The starting design is an antibody Fv set against a type II toxin-antitoxin system HicA family toxin from Nocardiopsis, or possibly one domain of it. Every structure here is a model, and every verdict on binding comes from a computed assessment of the interface, not from measurement.

Target: MAPLSHYPAVTGDRLIRALGKVGFVARPKRGKGGHVVLLHPDGRQAVVPVHGGRDLKRTTVRAIVEGLGMGPEELKKLL

Starting design: VH: QVQLVQSGAEVKKPGSSVKVSCKASGYTLTNQVVHWVRQAPGQGLEWIGYIMPFQGIIEYNQKFKDKATITADESTNTAYMELSSLRSEDTAVYYCARFGRGDYYWGQGTLVTVSS VL: DIQMTQSPSTLSASVGDRVTITCSASSSVGSVHWYQQKPGKAPKLLIYTTSNLQSGVPARFSGSGSGTEFTLTISSLQPDDFATYYCHQVTIDGSTFGQGTKVEVK

Structure prediction before any mutation:
């Protein structure tokens, strides 16, 4: 697991757009807000919190990104 | 407990069509991706296309764009692939599959034989 | 449009051998997956996302690589490991399998 300091501060919306560049597609959402579900054609899924313009906690960004088999360098290239 | 169950083997004449079904059990197709893959006798795996039913996205291998039509029926939790204008070189085992960590599943395969 | 090329196409080996199979992509990919297939059976996932061992797969299997070059390694070949192996990549635009590597008895 990469050091927390290697992960940038990003909003949920920014993270969703970055992941979209590598093939994650948002599920059109009904019901409760605050989270967006993403699906990749290879079967990977992510749940991204969205809190308006506030940055996600870096621990949350790391957990999501590394859970998808990615690292901070890959994320930075997509931002 | 999670399964993809495909329709049975088919023997078809050249020029006809076949529709292969892939029923999911133990989960719903709505939030999933279903891929179709074929394997001709003695050959490797060849990707045909995928469908993301909820997102309304369908992608095809260019080779199969005029051969295959992929659909899904969310009410019956079933994906379909129809092959048109069958030729002898379309003889293969056809698989539906769900890719993903910890939940990779392949259907049992459907042999489609095209012969006079 | 990404091509995946495996090497070798066929490999003769003995029980106990270390086996290495490579997969080259025509352009950079984020990760690959590795499958084992035996005659008459659907493919079985071994390694997902380049290096993660699937549950129930023996620890003698491992994967590594990045960019365009990826490897599957069997540290000590067992009788159950004689099979055909495929690498696999998936993007929003589609998916590609390598042509396969048959590992057979020497």
């Amino acid at each position: 697991m990469a050091p927390l300091s290697h992960y940038p501060a990003v909003t949920g919306d920014r993270l969703i757009r970055a992941l979209g560049k590598v093939g994650f597609v948002a599920r059109p959402k009904r019901g409760k807000g605050g989270h967006v579900v993403l699906l990749h054609p290879d079967g990977r899924q992510a749940v991204v919190p969205v809190h308006g313009g506030r940055d996600l906690k870096r621990t949350t960004v790391r957990a999501i990104v590394e859970g998808l088999g990615m690292g901070p360098e890959e994320l930075k290239k997509l931002l | 407990q999670v399964q993809l169950v495909q329709s049975g083997a088919e023997v078809k004449k050249p020029g006809s069509s076949v529709k292969v079904s892939c029923k999911a059990s133990g989960y719903t197709l709505t939030n999933q991706v279903v891929h179709w893959v074929r394997q001709a006798p003695g050959q490797g795996l060849e990707w045909i296309g995928y469908i993301m039913p909820f997102q309304g996205i369908i992608e095809y291998n260019q080779k199969f764009k005029d051969k295959a039509t992929i659909t899904a029926d969310e009410s019956t939790n079933t994906a379909y692939m129809e092959l048109s204008s069958l030729r002898s070189e379309d003889t293969a085992v056809y698989y539906c599959a769900r890719f993903g960590r910890g939940d990779y599943y392949w259907g049992q395969g459907t042999l489609v034989t095209v012969s006079s | 449009d990404i091509q995946m090329t495996q090497s070798p196409s066929t490999l003769s080996a003995s029980v106990g051998d270390r086996v290495t199979i490579t997969c080259s992509a025509s352009s950079s990919v984020g990760s690959v997956h590795w499958y084992q297939q035996k005659p008459g059976k659907a493919p079985k996932l071994l390694i997902y996302t380049t290096s993660n061992l699937q549950s129930g797969v023996p620890a003698r299997f491992s994967g590594s690589g990045s960019g365009t070059e990826f490897t599957l390694t069997i540290s000590s070949l067992q009788p159950d490991d004689f099979a055909t192996y495929y690498c696999h990549q998936v993007t929003i635009d589609g998916s590609t399998f390598g042509q396969g590597t048959k590992v057979e008895v020497k």

Numbering is sequential along each chain. Heavy-chain residues carry the prefix H:, light-chain residues carry L:, and unprefixed residues belong to the target.

The Fv sits around the target loop holding P41 and D42. H:V33, H:Y50, H:M52, L:V90 and L:I92 surround the proline, and H:H35 hydrogen-bonds to its backbone. H:F99 and H:G100 meet D42, while CDR-H1 and CDR-H2 extend over L39 and the loop from V25 to P28.

The first variant is H:F99→D, at a CDR-H3 residue that rests against D42. Predicted binding is essentially unchanged relative to the running best, so the starting design stays. The aspartate still touches D42, which suggests that this contact does not need an aromatic ring.

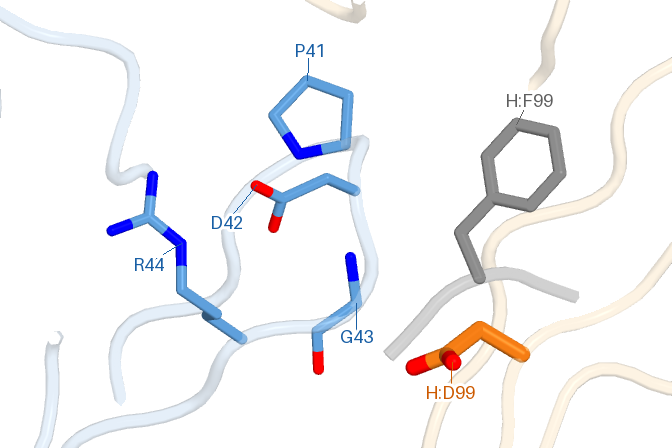
H:F99→D beside P41, D42, G43 and R44, with the old side chain gray, the new one orange and target residues blue. The close-ups each come from a single predicted structure, whose polar contacts are dashed; a bond that most other predictions lack is treated as absent in the text.

The next variant combines H:N31→D, H:V33→D, H:F99→L and L:V90→F. The original residues touch, respectively, R27, L39 and P41, D42, and P41 and D42. After these edits, the binder is predicted to hold the target far more loosely than the running best does. No reliable pose emerges. Burying a charge or crowding the proline could be responsible, but the edits cannot be separated.

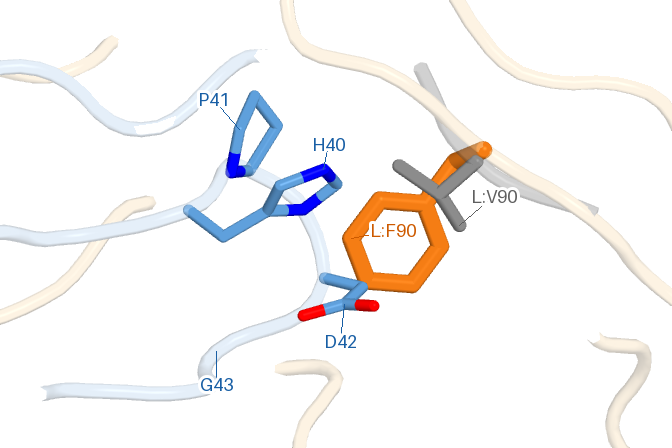
L:V90→F near H40, P41, D42 and G43, with the variant laid onto the earlier design's pose.

H:T28→N changes a CDR-H1 residue with no stable target contact. The prediction is that it is a wash, and it is not kept. The asparagine also stays clear of the target. Elsewhere, L:H33 gains a hydrogen bond to D42 and H:N31 leaves R27, with no evident net effect.

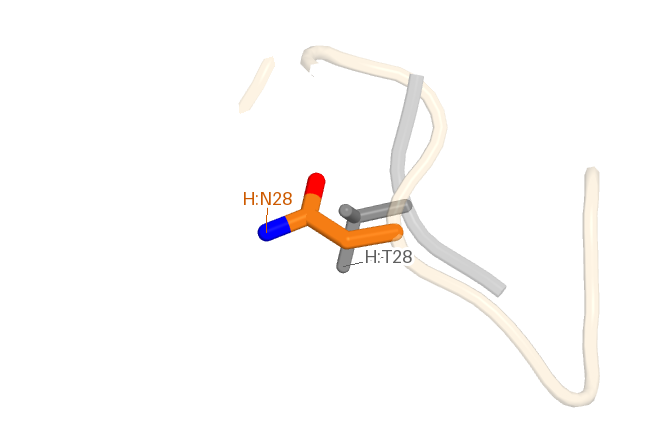
H:T28→N, with no target residue close enough to be drawn.

H:N31→D is now made alone, where the CDR-H1 asparagine lies against R27. The computed assessment places it above the running best, and it is carried forward. The aspartate forms a salt bridge with R27. It has nearly the same shape as asparagine, so the added negative charge is the likely source of the gain.

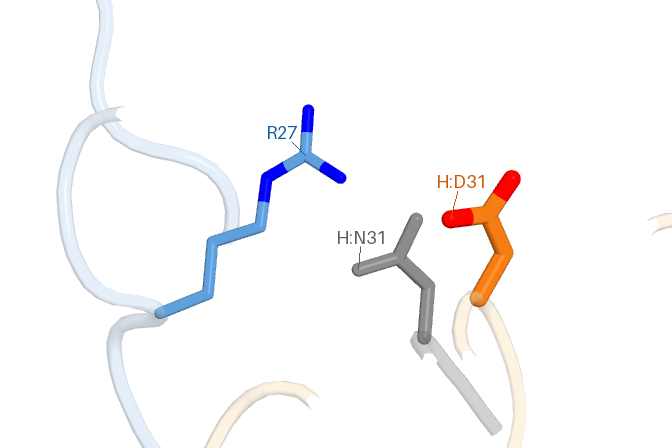
H:N31→D beside R27.

L:S31→L alters a CDR-L1 serine that makes no lasting contact. The modelled complex is likely tighter than with the running best, and the edit is kept. Leucine reaches R44, whose long aliphatic stem offers a plausible surface for nonpolar packing. Across the interface, H:D31 gains a salt bridge with R30 and H:Q32 a hydrogen bond to Q45, so some of the benefit may be indirect.

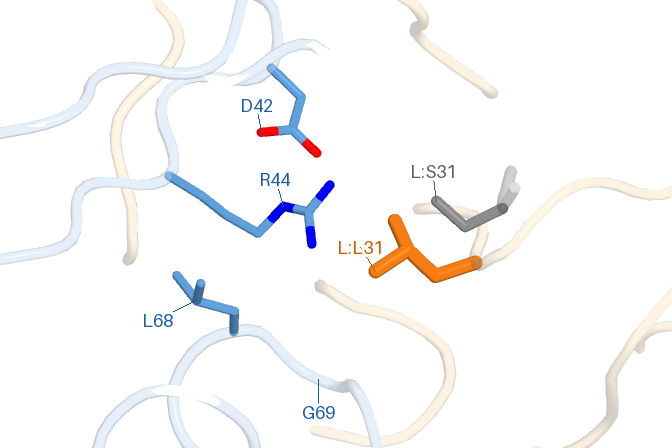
L:S31→L near D42, R44, L68 and G69.

H:Q32→Y replaces the CDR-H1 glutamine that bonds to Q45. Predicted binding goes up, and this variant becomes the running best. The tyrosine only brushes R27, L39 and Q45, so its own contacts hardly explain the gain. It may instead settle its neighbors: H:H35 and H:M52 now press on P41, and H:F54 takes over from H:M52 against L39.

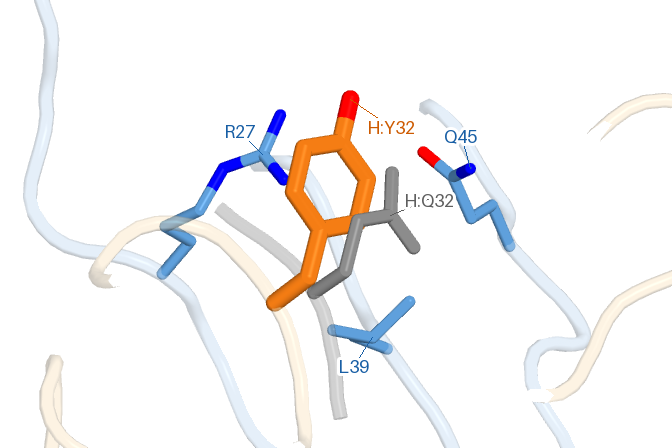
H:Q32→Y near R27, L39 and Q45.

L:L31→S exchanges the leucine on R44 for the original serine. Predicted binding is greatly weakened relative to the running best. Serine falls short of the target, and L:H33 and L:Y48 lose their hydrogen bonds to D42. The leucine seems to help seat this whole side of the light chain.

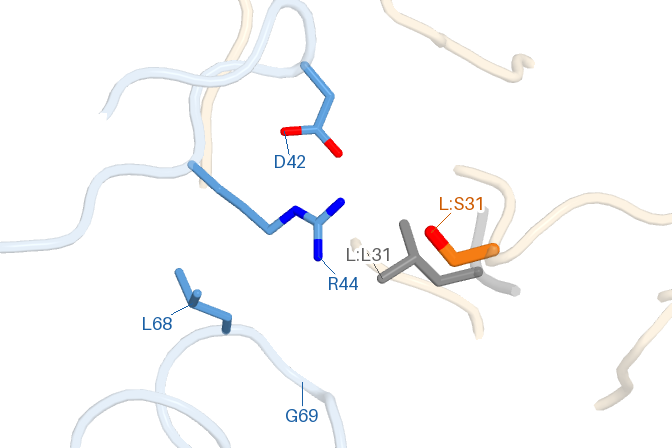
L:L31→S near D42, R44, L68 and G69.

Another variant joins H:Y50→F, H:Q55→L, H:G100→L and L:Y48→H. H:Y50 lies against P41, H:Q55 touches V25 and bonds to the A26 backbone, and H:G100 grazes D42 and G43. The framework residue L:Y48 rests on R44 and bonds to the backbone at D42 and R44. With these edits, the binder is expected to grip much more loosely than the running best. The model finds no dependable placement. Lost hydrogen bonds or added bulk in CDR-H3 are possible causes, though neither is isolated.

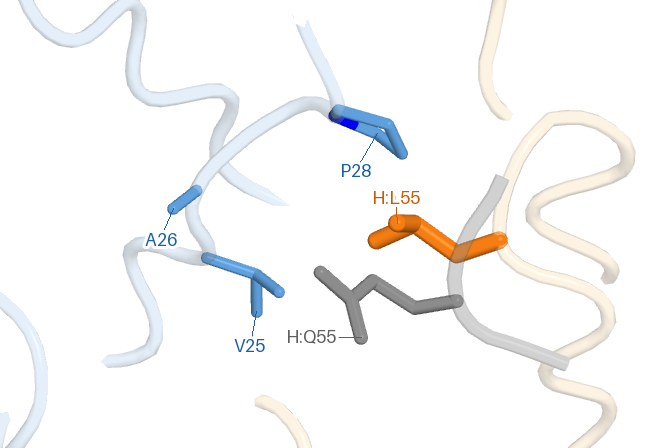
H:Q55→L near V25, A26 and P28.

H:R101→K swaps basic residues at a CDR-H3 position without a consistent target contact. It is predicted to be a large setback. Lysine just reaches G43 and G67, while H:H35 loses its packing on P41 and H:Q55 its bond to A26. The contacts give no clear reason why so mild a change should cost so much.

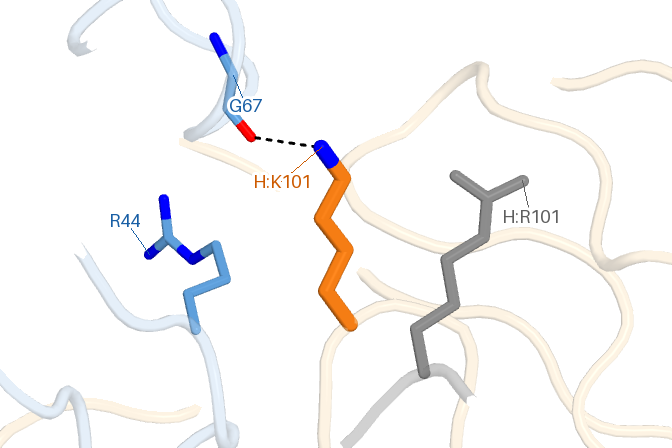
H:R101→K near R44 and G67.

H:G100→R puts a long side chain on the glycine that skims D42 and G43. The prediction places it far below the running best. Arginine makes only glancing contact with G43 and Q45, and packing is lost between H:H35 and P41, H:F54 and L39, and L:L31 and R44. Losses on both chains suggest that the added bulk shifts the whole fit.

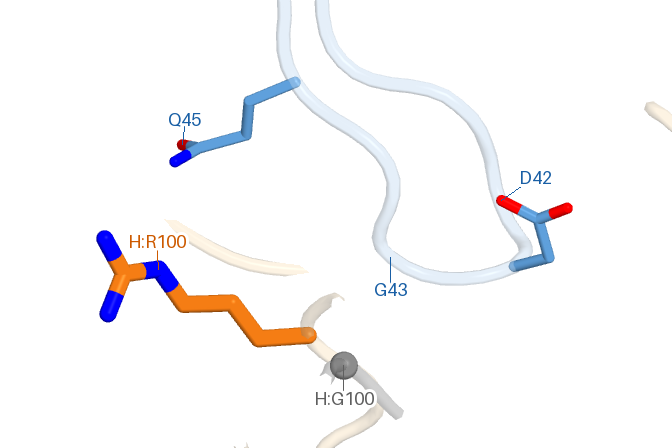
H:G100→R near D42, G43 and Q45.

L:L31→Y substitutes an aromatic ring for the leucine against R44. The modelled complex is likely much looser than with the running best. Tyrosine keeps that contact and adds hydrogen bonds to D42 and R44, but the heavy chain loses some packing on L39, P41 and D42. The larger residue may gain its local bonds by displacing the rest of the interface.

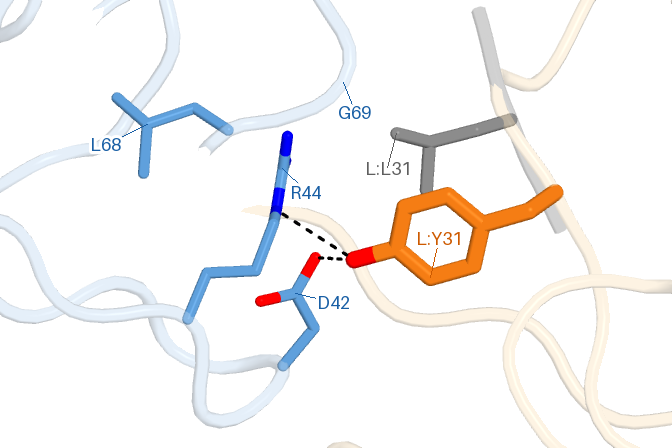
L:L31→Y near D42, R44, L68 and G69.

L:L31→A trims the same leucine on R44 to a methyl group. Expected binding goes down sharply. Alanine has no sustained target contact, and H:H35 and H:F54 again lose their packing on P41 and L39. Together with serine and tyrosine, this suggests that the position needs a nonpolar side chain of intermediate size.

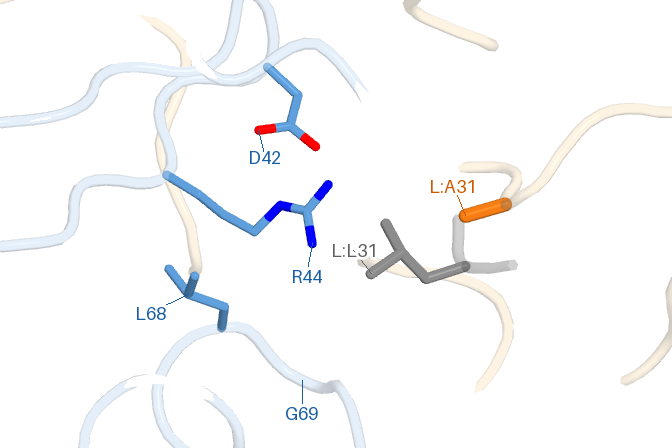
L:L31→A near D42, R44, L68 and G69.

The next variant carries H:H35→Y, H:F54→V, L:V90→Y and L:I92→N. H:F54 covers R27, P28 and L39, while the others all touch P41, with L:V90 also meeting D42. Computed binding is severely weakened relative to the running best. No trustworthy pose results. The pocket around the proline probably cannot absorb so much change in size and polarity, although no single edit can be blamed.

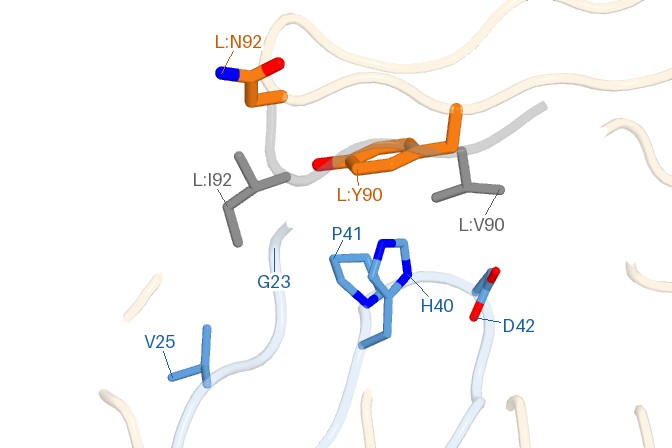
L:V90→Y and L:I92→N near V25, H40, P41 and D42, with the variant laid onto the earlier design's pose.

H:D31→N, H:I57→L, H:F99→L and L:I92→V are then made together. The aspartate engages R27 and R30, and the others touch V25, D42 and P41, respectively. The binder is predicted to hold on far more loosely than the running best does. H:L57 still meets V25, but the other new residues only graze the target, and the R30 salt bridge is gone. Losing the charge probably contributes, given the earlier gain from aspartate, though looser packing may matter too.

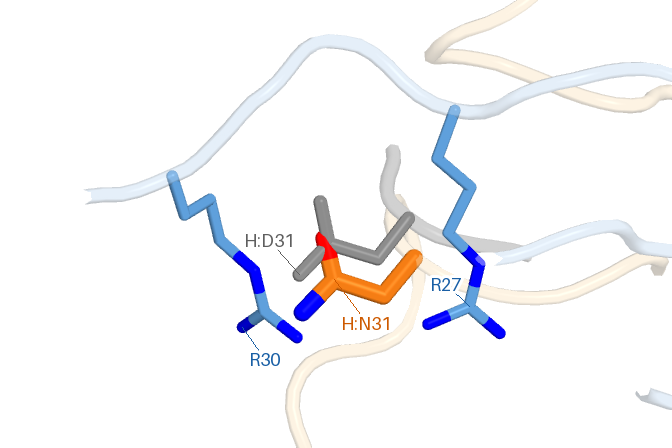
H:D31→N near R27 and R30.

H:H35→I replaces the CDR-H1 histidine that lies against P41 and bonds to its backbone. The model marks it as a major setback. It yields no credible pose, even from this single edit. Isoleucine cannot supply the hydrogen bond and has a different shape, and either change could unseat the proline.

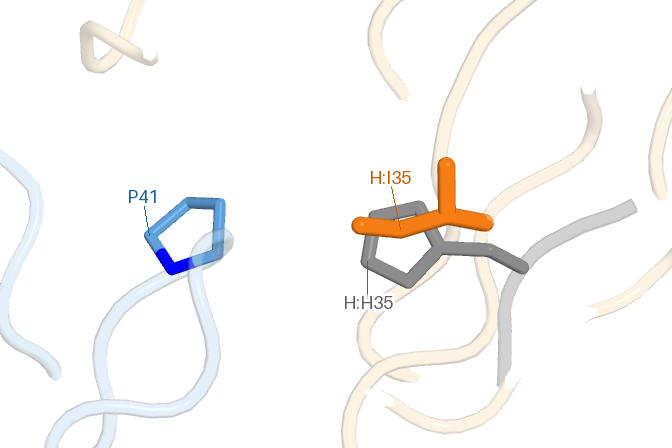
H:H35→I beside P41.

A further variant combines H:V34→M, H:P53→L, H:Q55→S and H:R101→K. Of the old residues, only H:Q55 consistently touches the target, at V25 and the A26 backbone. The prediction places this variant above the running best, and all its edits are carried forward. Serine only brushes V25 and the other new residues make no stable contact, but H:F54 now spreads onto V25 and A26. Changing its two neighbors may let the ring lie closer, though no edit can be credited separately. H:R101→K, costly alone, is tolerated in this company.

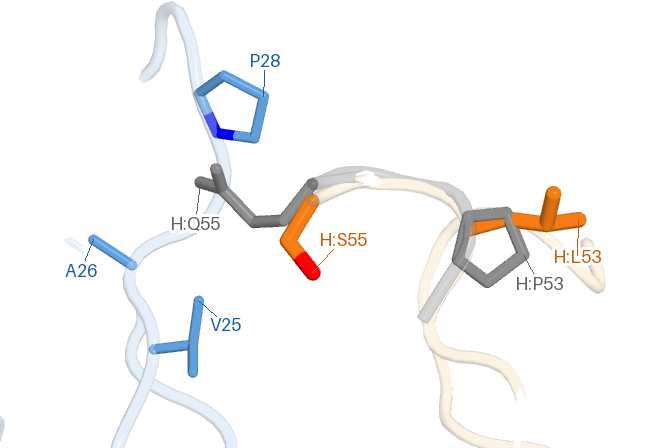
H:Q55→S and H:P53→L near V25, A26 and P28.

H:G100→K changes the glycine that sits lightly against D42 and G43. The modelled complex is likely far looser than with the running best. Lysine scarcely touches G43, while H:Y32 comes off L39 and H:F54 off A26. As with arginine, a long, positively charged side chain seems to disturb the fit and offer little in return.

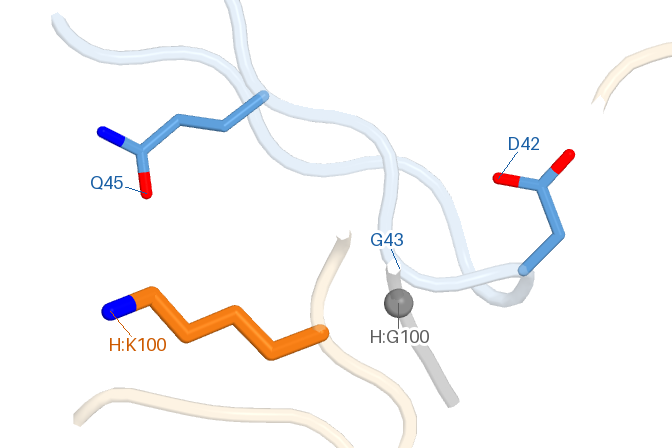
H:G100→K near D42, G43 and Q45.

The best design overall carries H:N31→D, H:Q32→Y, H:V34→M, H:P53→L, H:Q55→S, H:R101→K and L:S31→L. Its interface is modelled with confidence, and its predicted binding is far better than that of the starting design.

Final design: VH: QVQLVQSGAEVKKPGSSVKVSCKASGYTLTDYVMHWVRQAPGQGLEWIGYIMLFSGIIEYNQKFKDKATITADESTNTAYMELSSLRSEDTAVYYCARFGKGDYYWGQGTLVTVSS VL: DIQMTQSPSTLSASVGDRVTITCSASSSVGLVHWYQQKPGKAPKLLIYTTSNLQSGVPARFSGSGSGTEFTLTISSLQPDDFATYYCHQVTIDGSTFGQGTKVEVK

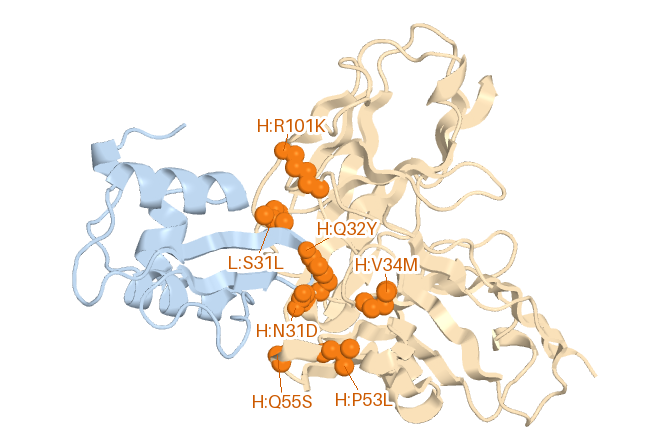
The whole final complex, with the target pale blue, the binder pale orange and the side chains that differ from the start as orange spheres.

For this target, the predictions favor a close fit around P41 and D42. Histidine at H:35 bonds to the proline's backbone, while H:V33, H:Y50, H:M52, L:V90 and L:I92 enclose it, although these surrounding residues are not tested singly. L:H33 and L:Y48 supply hydrogen bonds to D42.

On one flank, the predictions favor leucine at L:31 against R44. On the other, they favor aspartate at H:31 near R27 and R30, though its salt bridges come and go and are absent from the final model. They also favor tyrosine at H:32 beside L39, with the ring of H:F54 covering L39 and the loop from V25 to P28.

The predictions argue against long basic residues in place of H:G100, isoleucine at H:35, serine, alanine or tyrosine at L:31, and lysine at H:101 without its accompanying edits. They also disfavor changing several of the residues around P41 and D42 at once, and adding local hydrogen bonds at the expense of packing elsewhere.